Designing a minibinder against a DUF7344 domain-containing protein

The target is a DUF7344 domain-containing protein from Halobacteriales.

Target sequence: MGERGSDVELTPELTFELLSDRRRRYALAYLSRRNQPVSMEELARHIAAWEGNVSVSEVDDRTVERIKMTLYHNHIPKLSAAGLLERGERNGGQVLEPTDKVNQVEAELQMGLEDGPKKHYTT

Starting binder sequence: NEDDEDDEDSKEYKFKKDIFKEFMSLVKKFGGDTKKMKKIIKKFKKKLKKALKDDFEYFFKLMMRFMMRVLKELQQ

Computed backbone of the complex, before any changes:
Amino acid sequence: MGERGSDVELTPELTFELLSDRRRRYALAYLSRRNQPVSMEELARHIAAWEGNVSVSEVDDRTVERIKMTLYHNHIPKLSAAGLLERGERNGGQVLEPTDKVNQVEAELQMGLEDGPKKHYTT
Amino acid sequence: NEDDEDDEDSKEYKFKKDIFKEFMSLVKKFGGDTKKMKKIIKKFKKKLKKALKDDFEYFFKLMMRFMMRVLKELQQ
């Protein structure tokens, strides 16, 4: 029996709690697209770019550092506790990977990012 | 150690959680009554608009999505 159990379910309440934060929504979506481990710095830099509506090369390093701390102390622990991502180690630093459970909230994630940058108001 | 900016987020988080639980309870109770559900949805939409300036649209959509999920389950 190689079936993965579905013993870890994302109830409406847990999903609402996790996705009520824009940074958590973005983080899950980004991790899901990368297909490889992502460092805390890379994730924070992309969140900063998204929030600032700029390229990752234009983000302010002070902003990245603040987001890294928020990720480390708040968002990553919550997502990990819900089984949506796992932490690993690579060269002395944390890396992050999504789990298969992210598929269970893909539609909800897309609702939060449905307009994508710069495409949302054409008639 | 602790970030002070989280105090306001904690209060907003609790509000979102409480309102979501109340809404879902009403959907479970009155989901088959279209007329009553329309009134409930309007009431909660107004509450959310007042409380959630920037996040209103997302949370309202999320509430509607889970409402439809519960209504679908009740049909079975």

Every structure and outcome here is computed by a prediction model, and none is measured in a laboratory.

Step 1. The binder's Y13 lies against target E17 and hydrogen bonds to it, while its R65 rests on target E108 and M111, forming a salt bridge with E108. What does Y13K+R65S do?

Result: The variant underperforms the starting design in silico, and the model cannot place it reliably. Serine is probably too short to replace the arginine's salt bridge, but either substitution could be responsible.

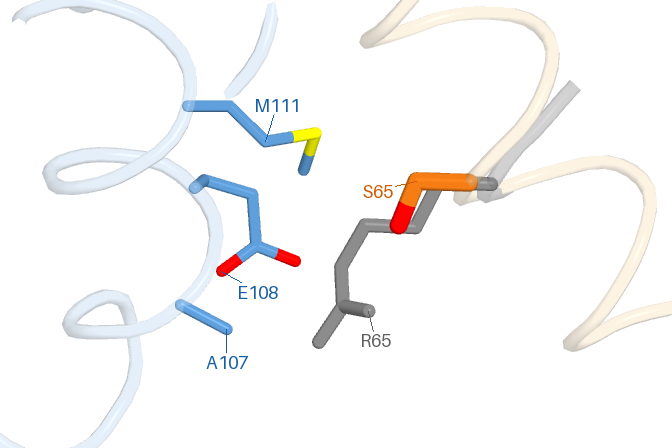
R65S near target A107, E108 and M111, with the old side chain gray, the new one orange and target residues blue. Here and below, any dashes link polar atoms that lie close in one sampled model; some don't hold up in repeat predictions, and the text doesn't count them.

Step 2. In the binder, loop residue D55 grazes target S20 and R22, and K61 on helix 3 pairs with target E114. How does D55L+K61E fare?

Result: It is predicted to be severely damaging, with no trustworthy docking. Glutamate could repel target E114, and leucine removes a negative charge near target R22, so both are suspects.

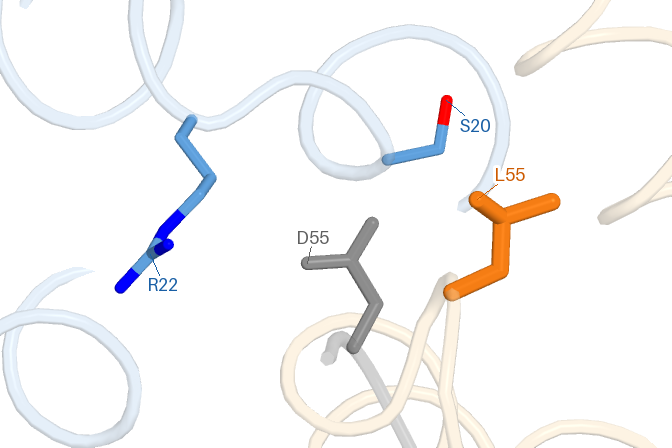
D55L near target S20 and R22, with the variant laid onto the earlier pose.

Step 3. The binder's K17 only brushes target F16. Its Y58 nestles among target L19, R25, M111 and G112 and hydrogen bonds to the backbone of E108. What follows from K17W+Y58K?

Result: The binder is far less likely to bind, by the model, and its placement is uncertain. Losing the tyrosine seems the likelier cause, since lysine offers no ring and brings positive charge toward target R25. The starting design stays in place.

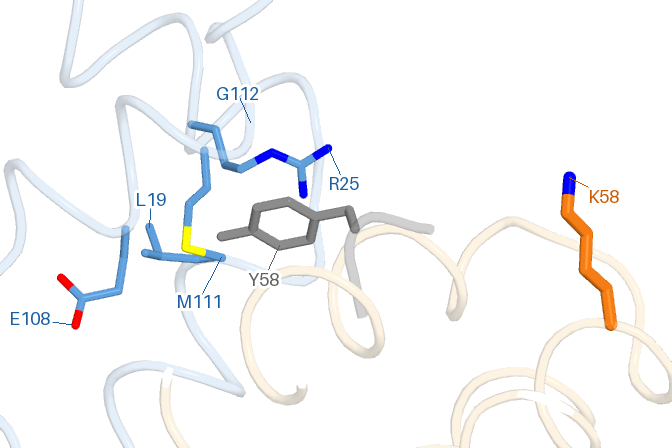
Y58K amid target L19, R25, E108, M111 and G112, overlaid on the earlier pose.

Step 4. What happens with Y13N alone, which replaces the helix 1 tyrosine that hydrogen bonds to target E17?

Result: The predicted effect is positive, and this becomes the best design so far. N13 sits against target D21 and hydrogen bonds to it, while binder K17 gains a salt bridge with target E17. The smaller side chain may allow a better arrangement of polar partners, although binder D9 now lies near the like-charged target D21.

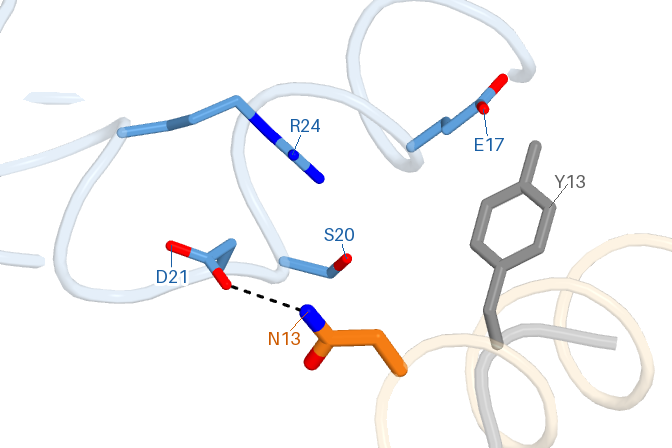
Y13N with target E17, S20, D21 and R24.

Step 5. The binder's E2 and D3, at the start of helix 1, have no lasting contact with the target. Does E2S+D3A matter?

Result: It is expected to hurt badly, and the model finds no dependable arrangement for the complex. The contacts do not explain this.

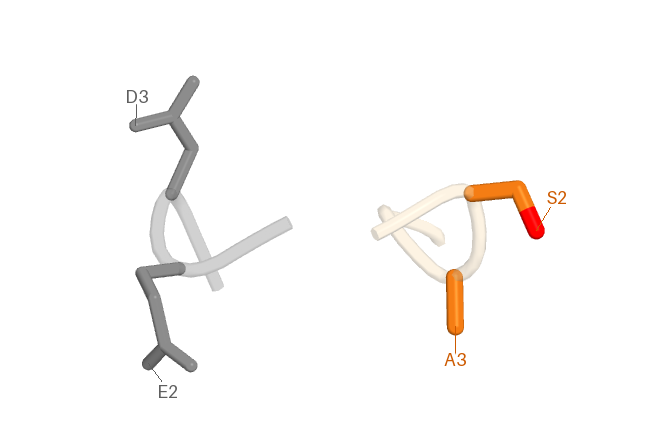
E2S+D3A laid onto the earlier pose, with no target residue close enough to draw.

Step 6. Binder D9 forms salt bridges with target R24 and K78 and a hydrogen bond with N74, but lies near D21. Binder K16 touches target S20 and bonds to its backbone, and binder F59 rests on target F16. What about D9I+K16A+F59L?

Result: The variant outperforms in silico by a wide margin and becomes the best design so far. I9 keeps no regular contact, A16 skims target F16, and L59 fits against target F16 and S20. Relief of repulsion at target D21 or an easier fit around F16 may outweigh the lost polar bonds, but the credit cannot be divided.

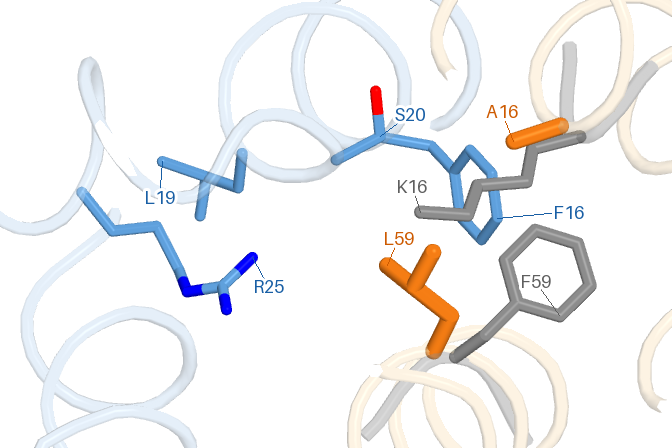
F59L and K16A beside target F16, L19, S20 and R25.

Step 7. Binder D55 now forms salt bridges with target R22 and R25. On helix 3, F66 covers target P12, T15 and E108, and R69 just reaches E108. How does the model judge D55E+F66M+R69Q?

Result: The set is predicted to be tolerated, without gain, and is not kept. E55 retains the bridge to target R25, M66 still covers P12 and T15, and Q69 lightly meets P12 and E108. Keeping an acid and a sizeable nonpolar side chain probably preserves what matters.

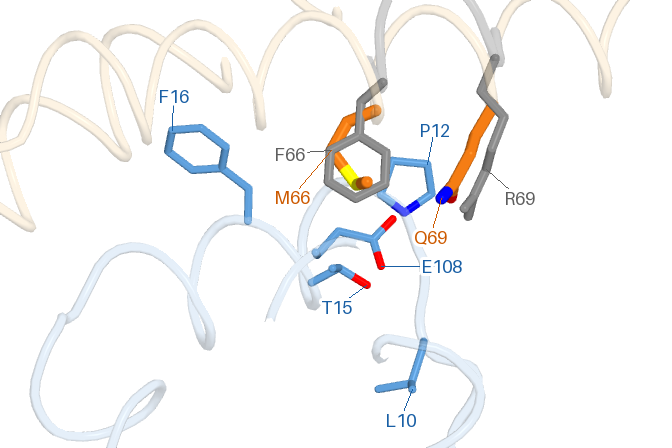
F66M and R69Q near target P12, T15, F16 and E108.

Step 8. Binder E8, on helix 1, has no regular partner on the target. What does the charge reversal E8K bring?

Result: The predicted effect is neutral, and E8 stays. The lysine finds no partner either, which suggests that charge matters little here.

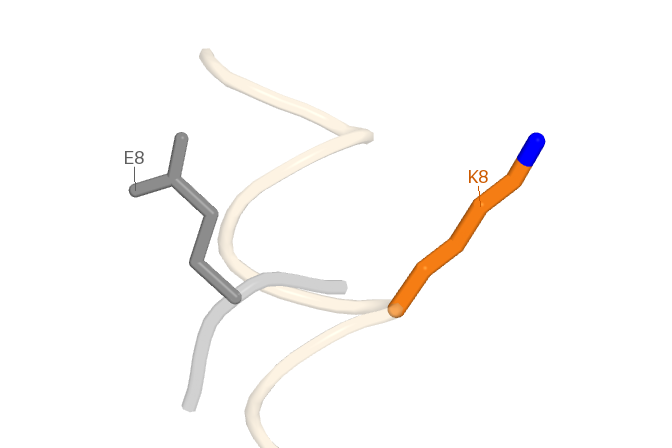
E8K, with the old binder laid onto the new pose and no target residue near enough to draw.

Step 9. Binder I9 stays clear of the target, whereas binder F66 lies over target P12, T15 and E108. What comes of I9F+F66V?

Result: The pair is predicted to be strongly damaging. F9 makes no lasting contact, and V66 reaches only target P12. Despite added packing by binder K61 and L62, valine may be too short for a patch that phenylalanine and methionine both cover, though F9 could contribute.

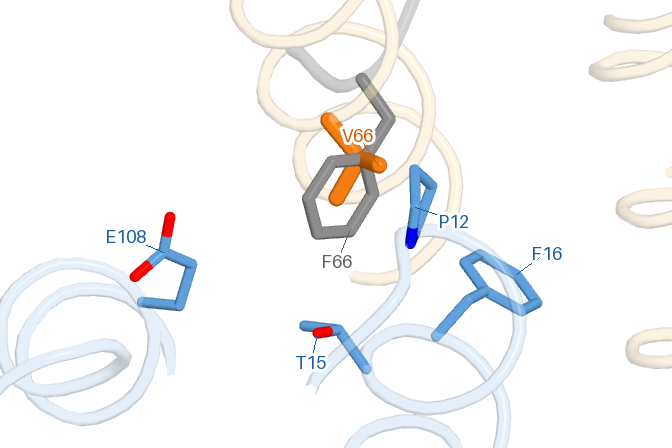
F66V with target P12, T15, F16 and E108.

Step 10. In the binder, I9 has no stable partner, D54 forms a salt bridge with target R22, and R65 forms one with target E108. How does I9H+D54Y+R65G perform?

Result: It underperforms heavily in silico. H9 only grazes target D21, and neither Y54 nor G65 holds a contact. Both bridges vanish and glycine tends to destabilize helices, all plausible contributors to the decline.

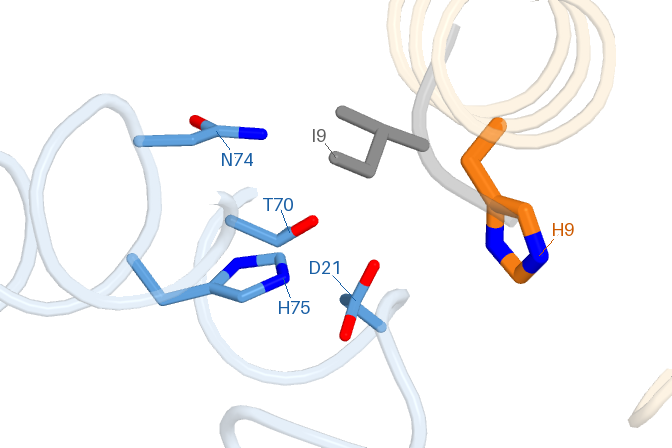
I9H near target D21, T70, N74 and H75.

Step 11. Binder E5 is away from the interface, K17 pairs with target E17, and Y58 sits against target R25, M111 and G112 while bonding to the E108 backbone. What is the effect of E5Q+K17R+Y58W?

Result: The variant is much less likely to bind, by the model. Q5 brushes target T70 and R17 keeps the salt bridge. W58 occupies the tyrosine's site and also reaches target L19, but lacks the backbone hydrogen bond. That loss, or the larger ring, is a likely cause, though not isolated.

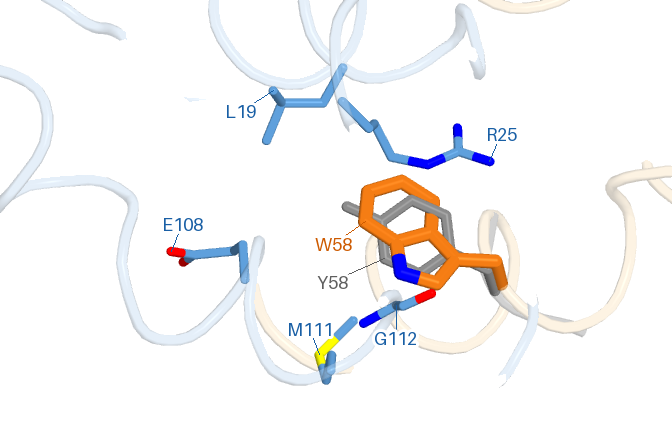
Y58W among target L19, R25, E108, M111 and G112.

Step 12. Binder E2 has no consistent contact, and binder K17 lies along target E17 in a salt bridge. Where does E2S+K17F lead?

Result: It is predicted to be advantageous and becomes the best design so far. S2 hydrogen bonds to target R66, and F17 lies across target E13 and E17, probably covering the nonpolar stems of these glutamates. Either could supply the gain. E2S also appeared in step 5, so its effect may depend on the surrounding sequence.

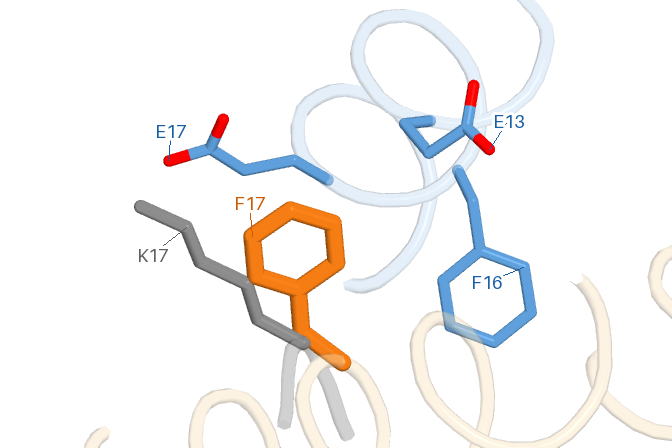
K17F beside target E13, F16 and E17.

Step 13. Binder Y58 still contacts target R25, M111, G112 and the E108 backbone. What does Y58A do on its own?

Result: The predicted effect is sharply negative. A58 retains only a faint touch on target G112, and binder D55 stops resting on target R22. This single substitution isolates the tyrosine's importance, which probably comes from both filling the site and bonding to the backbone.

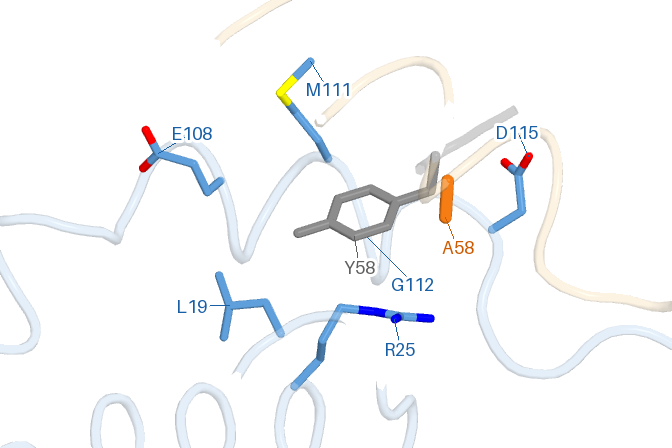
Y58A with target L19, R25, E108, M111, G112 and D115.

Step 14. Binder M24 skims target P12 and E13, Y58 occupies its site by target M111 and G112, and L62 leans on target F16 and E108. How does M24A+Y58E+L62W turn out?

Result: It is expected to hurt greatly. A24 and E58 hardly meet the target, while W62 spreads across target F16, L19, S20, R25 and M111 and bonds to the E108 backbone. The binder shifts, losing the links from its S2 to target R66 and its K28 to target E13. Tryptophan apparently takes over part of the tyrosine's site without making up for the other changes.

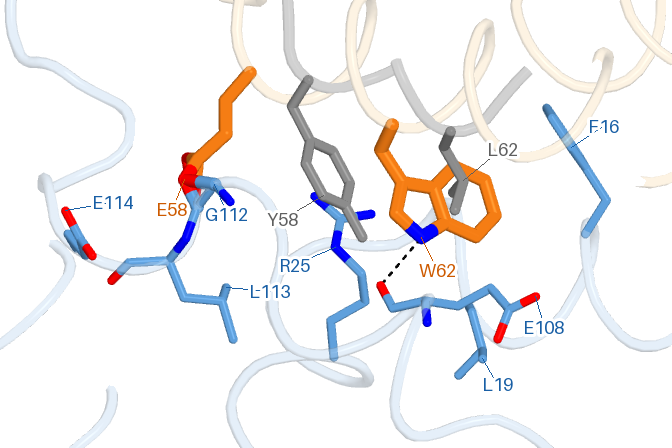
L62W and Y58E near target F16, L19, R25 and E108, with the old binder laid onto the new pose.

Step 15. Binder I9 and A16 lightly touch target D21 and F16, respectively, and binder F66 covers target P12, T15 and E108. What does the model make of I9R+A16W+F66Y?

Result: The variant falls far behind in silico. R9 pairs with target D21 but approaches the like-charged R23, W16 presses on target F16 and S20, and Y66 adds a hydrogen bond to target E108. Meanwhile, binder S2 and D6 lose their bonds to target R66 and R23. The larger side chains may disturb the seating of helix 1.

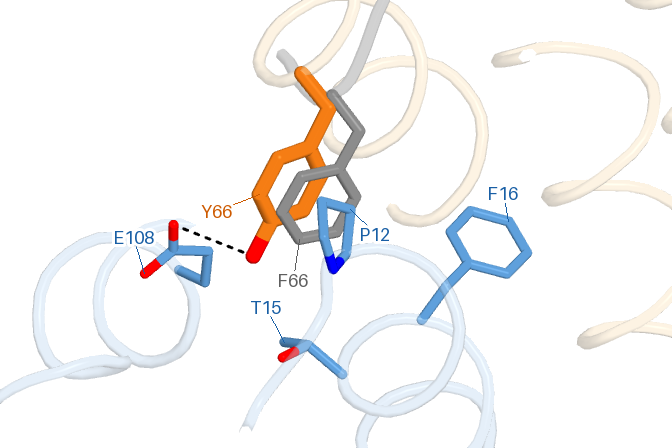
F66Y with target P12, T15, F16 and E108.

Step 16. The binder's N1 is free of the target, and its D54 now only grazes target R22. Does N1S+D54H make a difference?

Result: It is predicted to be tolerated, with no advantage, and is set aside. S1 remains free and H54 grazes the same arginine, so an acid seems unnecessary at position 54 in this design.

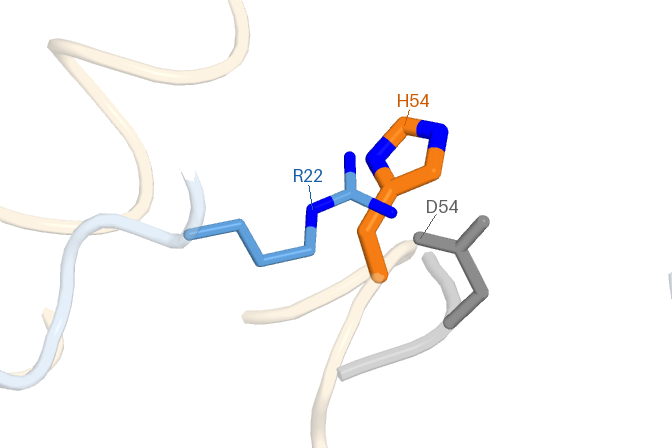
D54H beside target R22.

Step 17. Binder D54 lies at the edge of target R22, and binder M67 on helix 3 has no regular target contact. What about D54H+M67A?

Result: The variant is about as likely to bind, by the model, and is not carried forward. H54 again brushes target R22, and A67 stays out of contact. Both positions appear peripheral.

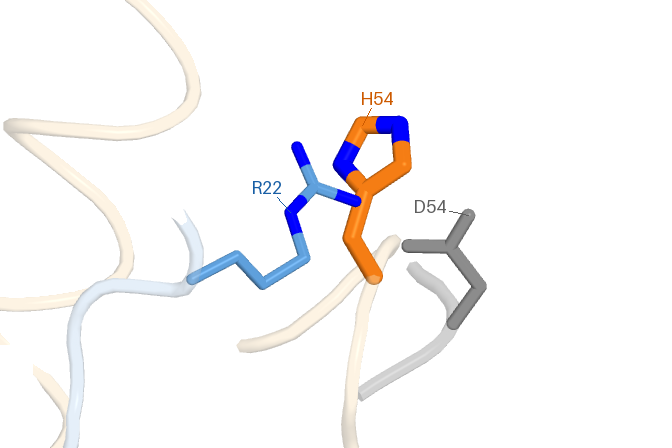
D54H next to target R22.

Step 18. Binder R65 rests against target E108 and forms a salt bridge with it. How does R65H compare?

Result: It performs about equally in silico, so R65 stays. H65 hydrogen bonds to target E108 and lies against both E108 and M111. A hydrogen bond with some packing can apparently stand in for the salt bridge.

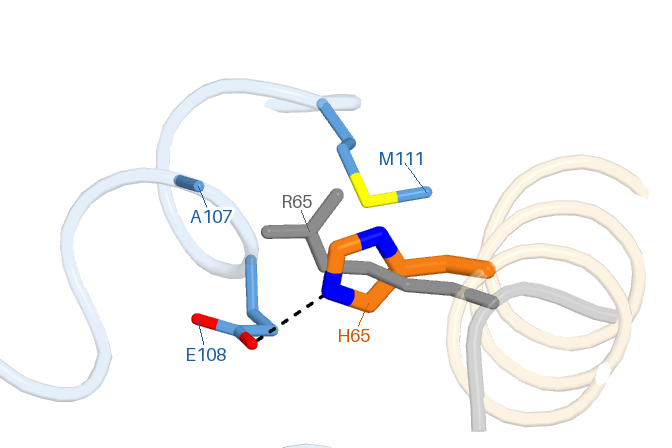
R65H with target A107, E108 and M111.

Step 19. Binder D6 pairs with target R23, and binder L59 fits against target F16 and S20. What does D6E+L59K do?

Result: The predicted effect is neutral, and the pair is not adopted. E6 keeps the bridge and adds a hydrogen bond to target T70. K59 preserves the packing and bonds to the backbone of target S20, but brings positive charge near target R25. Gains and costs may cancel.

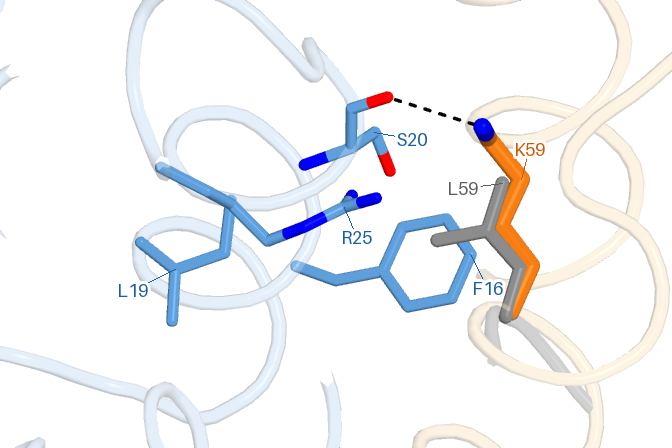
L59K near target F16, L19, S20 and R25.

The best design overall comes from step 12 and carries E2S+D9I+Y13N+K16A+K17F+F59L. It far outperforms the starting design in silico, and its interface is predicted with confidence.

Final binder sequence: NSDDEDDEISKENKFAFDIFKEFMSLVKKFGGDTKKMKKIIKKFKKKLKKALKDDFEYLFKLMMRFMMRVLKELQQ

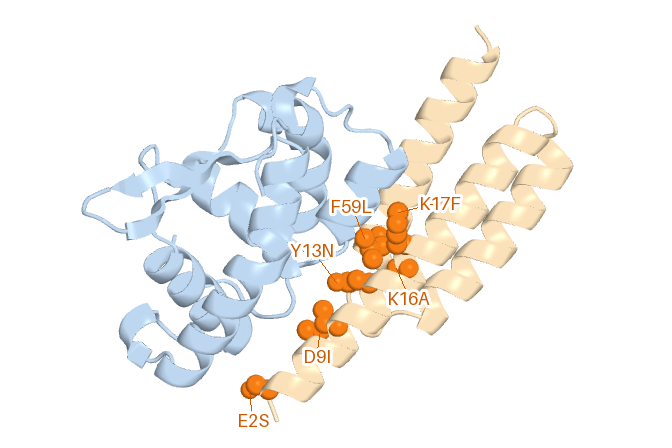
The final complex, with the target pale blue, the binder pale orange and side chains that differ from the start as orange spheres.

The predictions favor a tyrosine at binder position 58, set against target R25, M111 and G112 and bonded to the E108 backbone. Around it, binder F20, L59, L62 and F66 cover the target surface formed by P12, T15 and F16. Position 66 seems to suit phenylalanine or methionine, and position 59 leucine or the long stem of lysine.

At the edges, the predictions favor asparagine at binder position 13 facing target D21, and arginine or histidine at 65 facing target E108. Acids at 6 and 55 complement target R23 and R25. Serine at 2 with phenylalanine at 17 is favored as a pair, and isoleucine at 9, alanine at 16 and leucine at 59 as a group.

The clearest thing to avoid is replacing Y58. Seen only in combinations, but also disfavored, are very short side chains at 65 or 66, aromatic or basic residues at 9, and removing the acid at 55 while adding one at 61. Extra contacts alone do not ensure better predicted binding, especially when existing ones are lost.